# Ranking minibinder mutations against 6-carboxy-5,6,7,8-tetrahydropterin synthase

The target is 6-carboxy-5,6,7,8-tetrahydropterin synthase, a bacterial enzyme of queuosine biosynthesis.

Target sequence: MPLVYVTRRMHFSAGHRLHAESLDEETNRGIYGACNNPLGHGHNYDLEVTVRGEPDPVTGMVMDIKTLKDLIQKEVIDPMDHKFLNVEVPFLARQVPTAENIVVAIWRVLQDKLAGVELYRLKLYETERNIVEYYGA

The site centers on target residues L39 to N44, where glycines leave the backbone accessible between larger side chains. Around them lie H11 to G15 and the loop from H82 to E88.

The binder has 82 residues and starts as: EYYWEVKSATLKDGIVTATLVRGDEEKTKETDVPFKDGDNYRSWLFVEDENGNMIAAFAFEFDKDGNLVKPPVVVISDDYPY

A model of the two together, with the target as the first chain:
């Protein structure tokens, strides 16, 4: 049984502030430091979306890569790109937009929109050095 | 200089229009509809290189009349852990 993993890598740029509404200003500044700046800061994000499945015996594809690209573009990149994540992205509403919360939210957006393949992994690069992965659990 | 700077920015009819300068270069960009934050309106403007990477970002805050309430802030993120 050949189980094949297909990854599409996408890019977006966005701004955010790390601030928890349930915490006071001193605690927020202590936890988040410079990332608590009220005006926010920005990142060049890269997102890897990995799906898996058996290649179709006729077409040889796990999933049409153009279909995968178009889905990620429409459901994730377009809503997030050039946005202030704290307020402009509905699927992040009321969440501190950490890389961790972002990747979990993206999973929720995508998991029910893939037909015939399994969403296996998201990998989000917030910077070259700050990377998070999520496997759905 | 080789850094983009905001020469001017206004909010009118739900559109932020900014004039940017870098050395002898000048360009005008529009942003998406600003979001409301208290009595003011905030917007982010991103400037990209030819590869689509953000090379500058500006945070704007406008009053109800569409005027900047403070100088725009330039934020590039490599100095932040998140």
């Amino acid at each position: 049984m050949p189980l094949v993993y297909v990854t599409r890598r996408m890019h977006f740029s966005a701004g955010h502030r790390l601030h928890a509404e349930s915490l006071d200003e001193e605690t927020n500044r202590g936890i988040y430091g410079a990332c608590n700046n009220p005006l926010g800061h920005g990142h060049n994000y890269d997102l890897e979306v990995t799906v898996r499945g058996e290649p179709d015996p006729v077409t040889g594809m796990v999933m049409d890569i153009k279909t995968l690209k178009d889905l990620i573009q429409k459901e994730v990149i377009d809503p997030m790109d050039h946005k202030f994540l704290n307020v402009e992205v509905p699927f992040l509403a009321r969440q501190v937009p950490t890389a961790e919360n972002i990747v979990v939210a993206i999973w929720r957006v995508l998991q029910d929109k893939l037909a015939g393949v399994e969403l296996y992994r998201l990998k989000l690069y917030e910077t070259e050095r700050n990377i998070v992965e999520y496997y759905g659990a | 200089e080789y850094y983009w700077e905001v020469k001017s920015a206004t909010l009118k009819d739900g559109i932020v229009t900014a004039t940017l300068v870098r050395g002898d270069e000048e360009k005008t960009k529009e942003t998406d509809v600003p979001f409301k934050d208290g009595d003011n309106y905030r917007s982010w403007l991103f400037v990209e290189d030819e590869n689509g990477n953000m090379i500058a970002a500006f945070a704007f805050e406008f009053d109800k009349d569409g005027n900047l309430v403070k100088p725009p802030v330039v934020v590039i993120s490599d100095d932040y852990p998140y």

All structures here are computed, and each verdict on binding rests on a prediction, with nothing measured. Every candidate is compared with the parent sequence, the best design so far, and its mutations are carried forward only if it comes out ahead.

## E48Q

Binder E48, on strand 5, rests against target H82 and hydrogen-bonds to it. With glutamine, the prediction is about level, so E48 stays. Q48 keeps both contacts, suggesting that they do not require a negative charge.

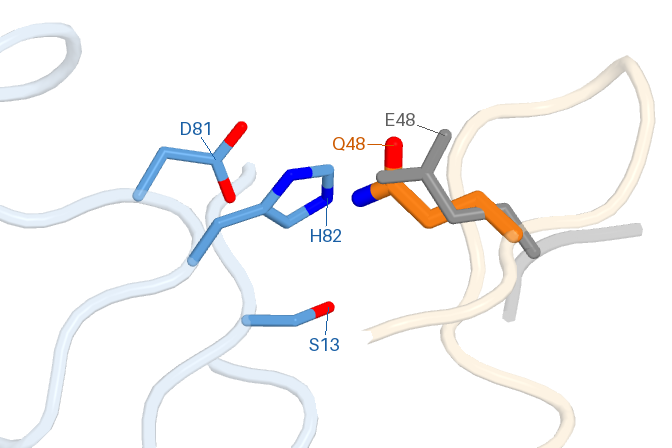
E48Q near target S13, D81 and H82, with the old side chain gray, the new one orange and target residues blue. Each close-up shows one of several predicted models, with close polar atoms joined by dashes; the text follows the consensus of the predictions, so the two can differ.

## F46H

On the same strand, binder F46 lies against target S13, A14 and H82. Histidine comes out behind in the prediction. The candidate cannot be placed reliably, perhaps because a smaller, more polar ring covers this patch poorly.

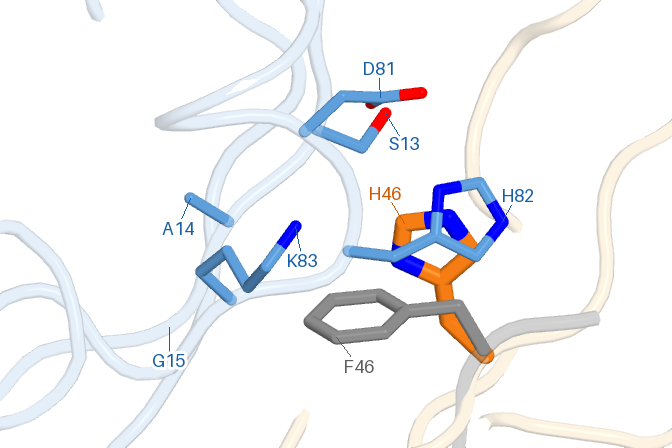
F46H beside target S13, A14, H82 and K83.

## N53R

Binder loop residue N53 only grazes target H11 and N44. Arginine comes out ahead and enters the parent sequence. R53 packs against both, hydrogen-bonds to H11 and forms a salt bridge with target D46. Its reach and charge probably outweigh a salt bridge lost between binder D32 and target K83.

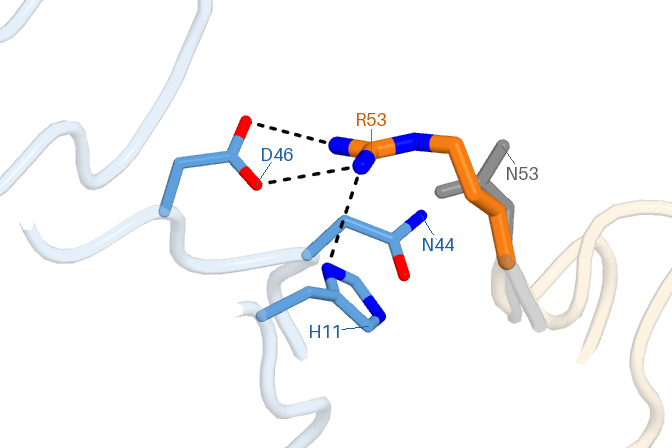
N53R with target H11, N44 and D46.

## E48D

This mutation shortens binder E48, the hydrogen-bond partner of target H82. The prediction hardly moves, and the parent sequence stands. D48 still bonds to the histidine and touches its side, so either length seems adequate.

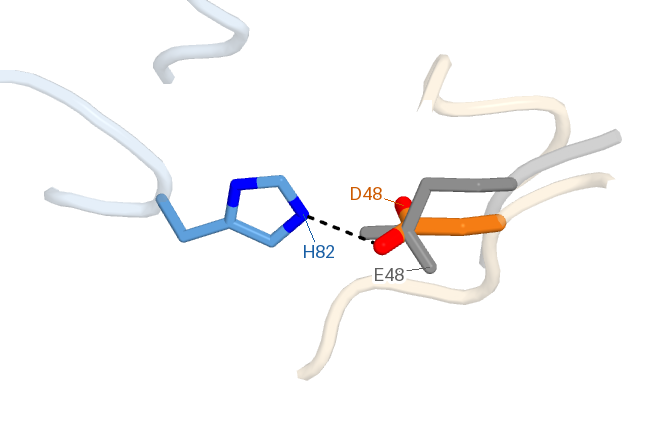
E48D next to target H82.

## R53Q, K70D, S77Q and P81I

In the binder's loops, R53 engages target H11, N44 and D46, K70 brushes L39, S77 touches H43, and P81 meets C35 and N130. The candidate comes out behind. Q53 retains only N44 and Q77 keeps H43, while D70 and I81 have no stable partner. The losses at 53 and 81 are plausible causes, though neither is isolated.

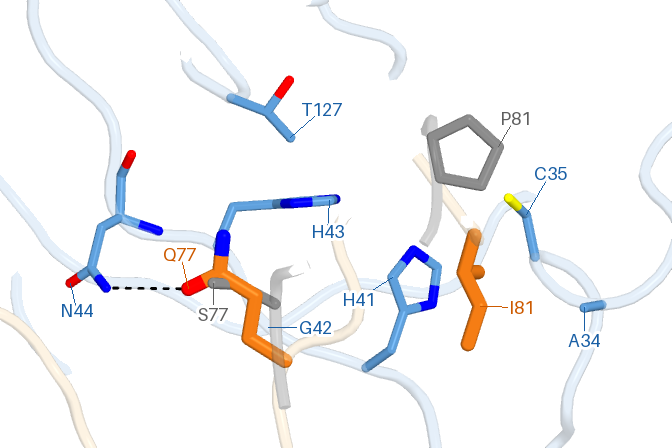
S77Q and P81I near target C35, H41 and H43.

## A57L

Binder A57, on strand 6, makes no lasting contact with the target. The prediction puts leucine ahead, and it is kept. L57 only skims target G15, H41 and G42, but the binder shifts: its V75 gains target L39 and G40, while its F35 loses F84 and E88. The benefit may come from this repositioning.

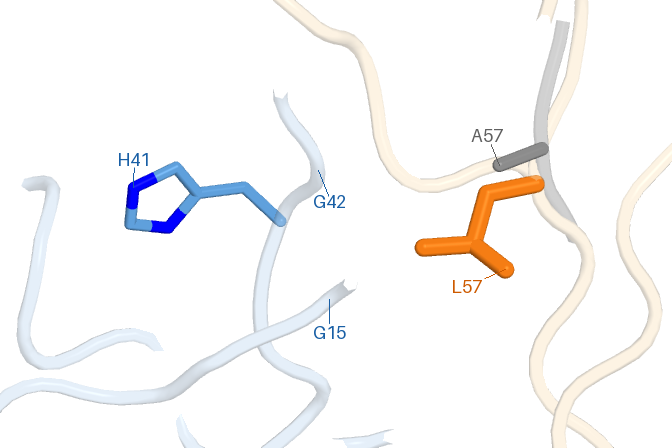
A57L beside target G15, H41 and G42.

## V33M and F46R

Binder loop residue V33 has no regular partner, whereas F46 covers target S13, A14, H82 and K83. This pair falls far behind in the prediction. No dependable pose emerges. A positive charge near target K83 may be unwelcome, although V33M could contribute.

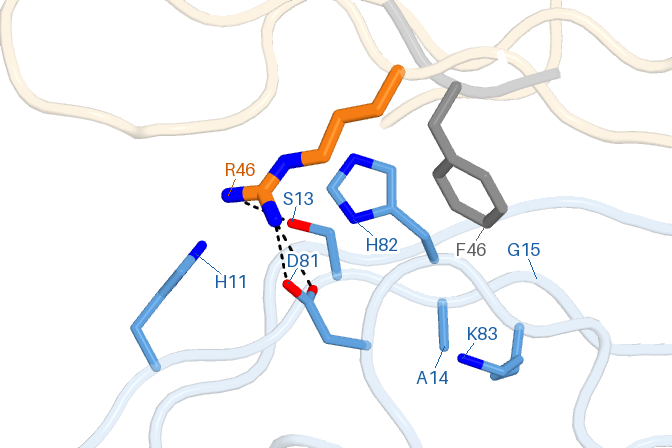
F46R among target S13, A14, H82 and K83.

## F46E, M54N, V73F and I76L

Besides the ring at F46, this candidate replaces binder M54, a loop residue contacting target S13 and G42 to N44, V73, on strand 7 against target L39, and I76, which grazes target H41. It comes out far behind. Without a trustworthy pose, the loss of two hydrophobic side chains at 46 and 54 is only a likely explanation.

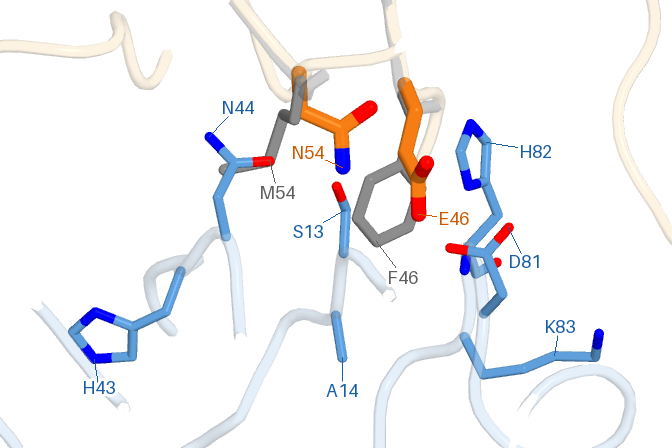
F46E and M54N, laid onto the parent's pose, near target S13, H43, N44 and H82.

## F35W, F46A, L57Q and S77H

Binder F35, on strand 4, touches target V87, and F46 covers its usual patch. Binder L57 skims target G42 and its neighbors, and S77 bonds to the G42 backbone. The combination ends up behind. In a shifted pose, W35 adds target F84, Q57 bonds to G42 and H77 meets H41 and H43, but A46 scarcely reaches H82. The new contacts may fail to make up for the missing ring.

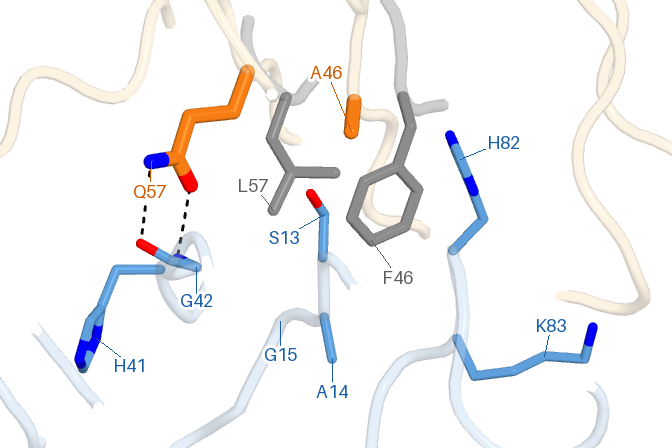
F46A and L57Q with target S13, A14, G42 and H82.

## R42Y and R53N

Binder R42, on strand 5, hydrogen-bonds to the backbone of target P38, and R53 holds target H11, N44 and D46. The pair comes out ahead in the prediction, so both mutations carry forward. Y42 packs against target L39, the pose shifts, and binder M54 and Y80 gain packing on target N44 and C35, respectively. N53 gives up the salt bridge. An aromatic ring against leucine may compensate, but neither mutation is tested alone here.

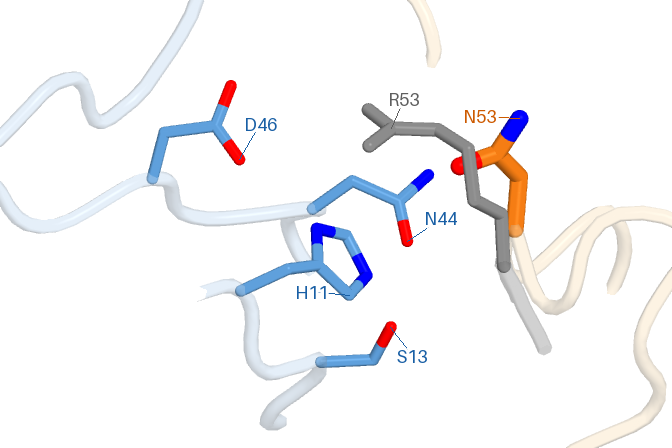
R53N near target H11, N44 and D46.

## V75S

On strand 7, binder V75 sits against target G40 and H41. Serine finishes roughly even and is not adopted. S75 keeps H41 and bonds to the target's G42 backbone, but the pose moves and binder Y80 loses target C35 and H41. These changes may cancel.

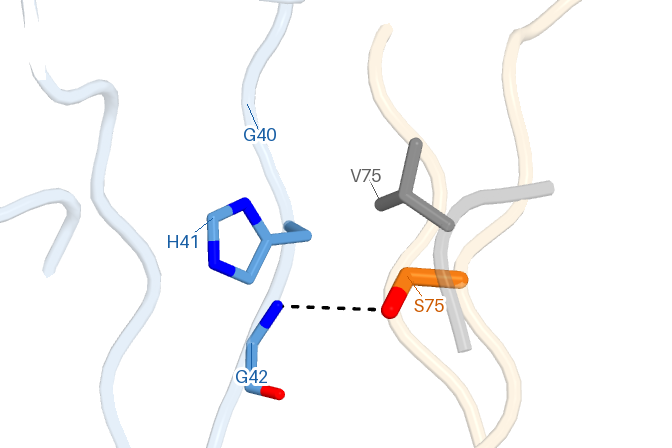
V75S beside target G40, H41 and G42.

## S77W

Binder S77 hydrogen-bonds to the backbone of target G42. Tryptophan leaves the candidate behind in the prediction. W77 finds no consistent contact, which suggests that the bulky ring sacrifices the bond for little return.

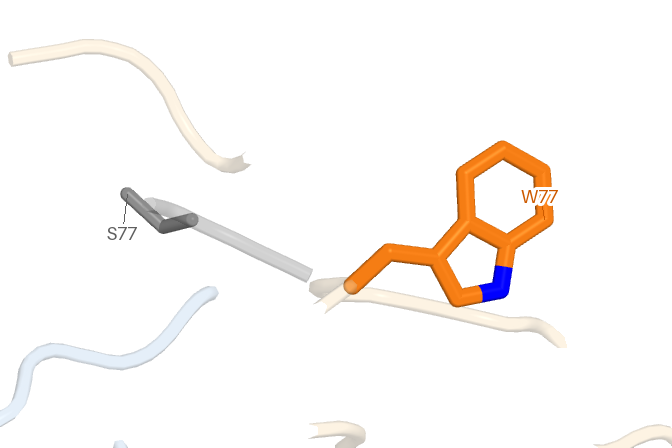
S77W, with the old binder laid onto the new pose and no target residue close enough to draw.

## W44F and M54D

Binder W44, on strand 5, bonds to the target's L39 backbone and packs against F84, while M54 spans target S13 and G42 to N44. Changing both puts the candidate far behind. Its placement is uncertain, but losing a hydrogen-bond donor and putting a charge at a packed position could both be costly.

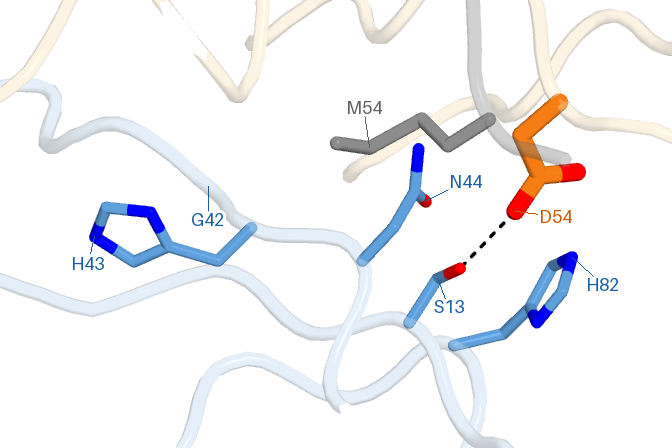
M54D among target S13, G42, H43 and N44.

## Y42L, F46S, N53M and A59V

Binder Y42 and A59, the latter on strand 6, both touch target L39. Binder F46 covers the patch around target H82, and N53 brushes target H11 and N44. The prediction places this candidate far behind. There is no credible pose to interpret, though the result fits the other candidates lacking F46.

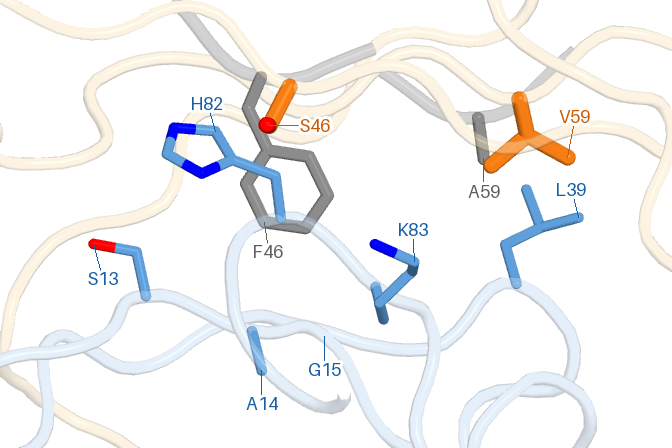
F46S and A59V near target S13, A14, L39 and H82.

## E48D, N53R, V75N and Y82R

Binder E48 bonds to target H82, N53 grazes H11 and N44, V75 lies on G40 and H41, and the terminal Y82 touches C35. This candidate comes out ahead and becomes the parent sequence.

D48 keeps target H82, R53 restores the D46 salt bridge, and N75 bonds to the G40 backbone. R82 packs against target L18, pairs with E100 and uses its own backbone to bond to H16 and H43. The added polar contacts probably help, but no single mutation can take the credit.

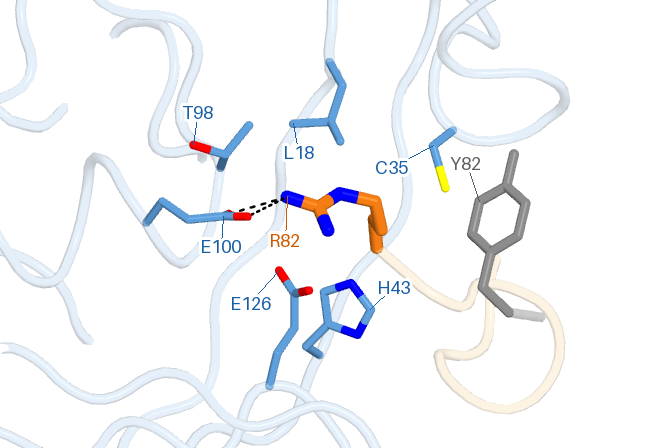
Y82R, with the old binder laid onto the new pose, near target L18, C35, H43 and E100.

## R53K, V73M, S77D and R82Y

Binder R53 and R82 pair with target D46 and E100, V73 touches L39, and S77 meets G42 and H43. Together the mutations come out behind. M73 keeps target L39, but K53 holds only N44, D77 makes glancing contacts and Y82 has no firm partner. Losing both salt bridges likely matters, despite a new one between binder D79 and target R129.

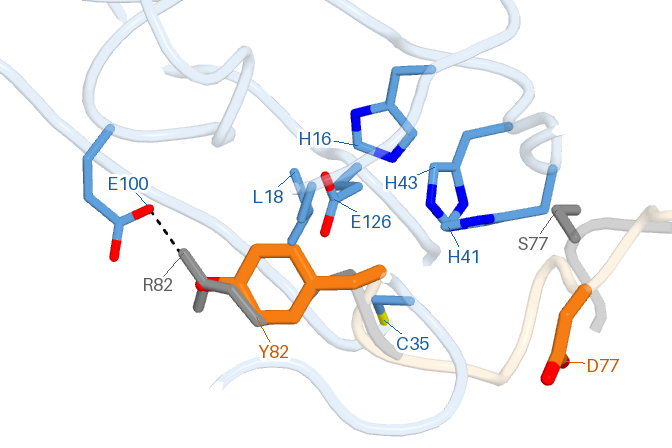
R82Y and S77D with target H16, L18, H43 and E100.

## L57K

Binder L57 now rests against target H41. Lysine drops far behind in the prediction. K57 touches target H41 and G42, yet binder F46 loses target S13, N75 its bond to G40, and P81 its packing on C35. A partly buried charge may be unsettling the wider interface.

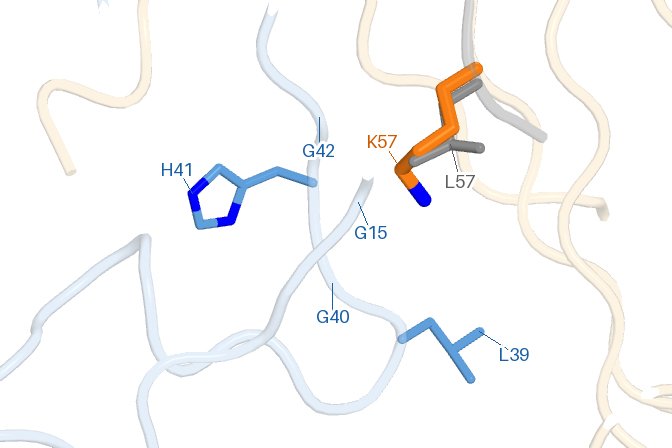
L57K beside target G40, H41 and G42.

## W44F

Binder W44 bonds to the backbone of target L39 and leans on F84. Phenylalanine comes out behind and is not kept. F44 preserves the packing but lacks the indole NH, so the missing hydrogen bond is the likely cost.

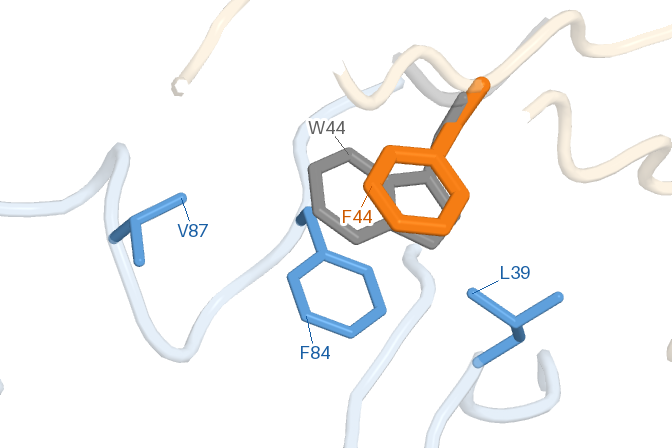
W44F near target L39, F84 and V87.

## What the predictions favor

The best design carries R42Y, E48D, N53R, A57L, V75N and Y82R. It comes out far ahead of the start in the prediction, with a confidently modelled interface.

Final sequence: EYYWEVKSATLKDGIVTATLVRGDEEKTKETDVPFKDGDNYYSWLFVDDENGRMIALFAFEFDKDGNLVKPPVVNISDDYPR

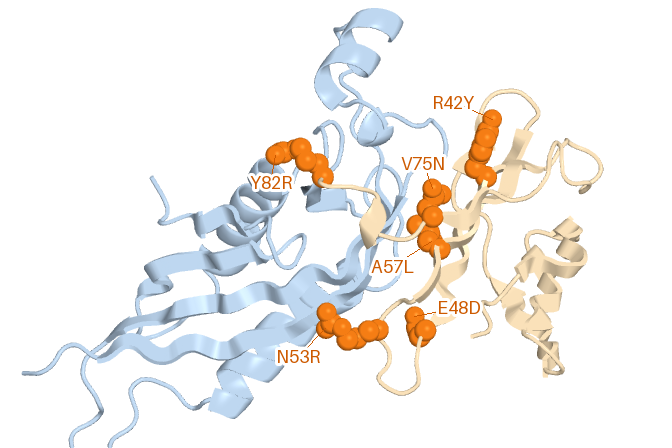
The final complex, with the target pale blue, the binder pale orange and side chains that differ from the start as orange spheres.

The predictions favor a binder with an aromatic, hydrophobic center: F46 over target S13, A14 and H82, W44 bonding to the L39 backbone, and leucine at 57 beside H41. Binder Y42, A59 and V73 gather around target L39, and M54 covers G42 to N44, although these four are never varied alone.

Around that center, the favored side chains are polar. Binder position 48 accepts glutamate, glutamine or aspartate opposite target H82, while N75 and S77 bond to the target's glycine backbones. Arginine at 53 reaches target D46, and arginine at 82, supported only in combinations, reaches E100.

The predictions argue against replacing binder F46, removing the hydrogen-bond donor at 44, putting lysine at 57 or placing a bulky ring at 77.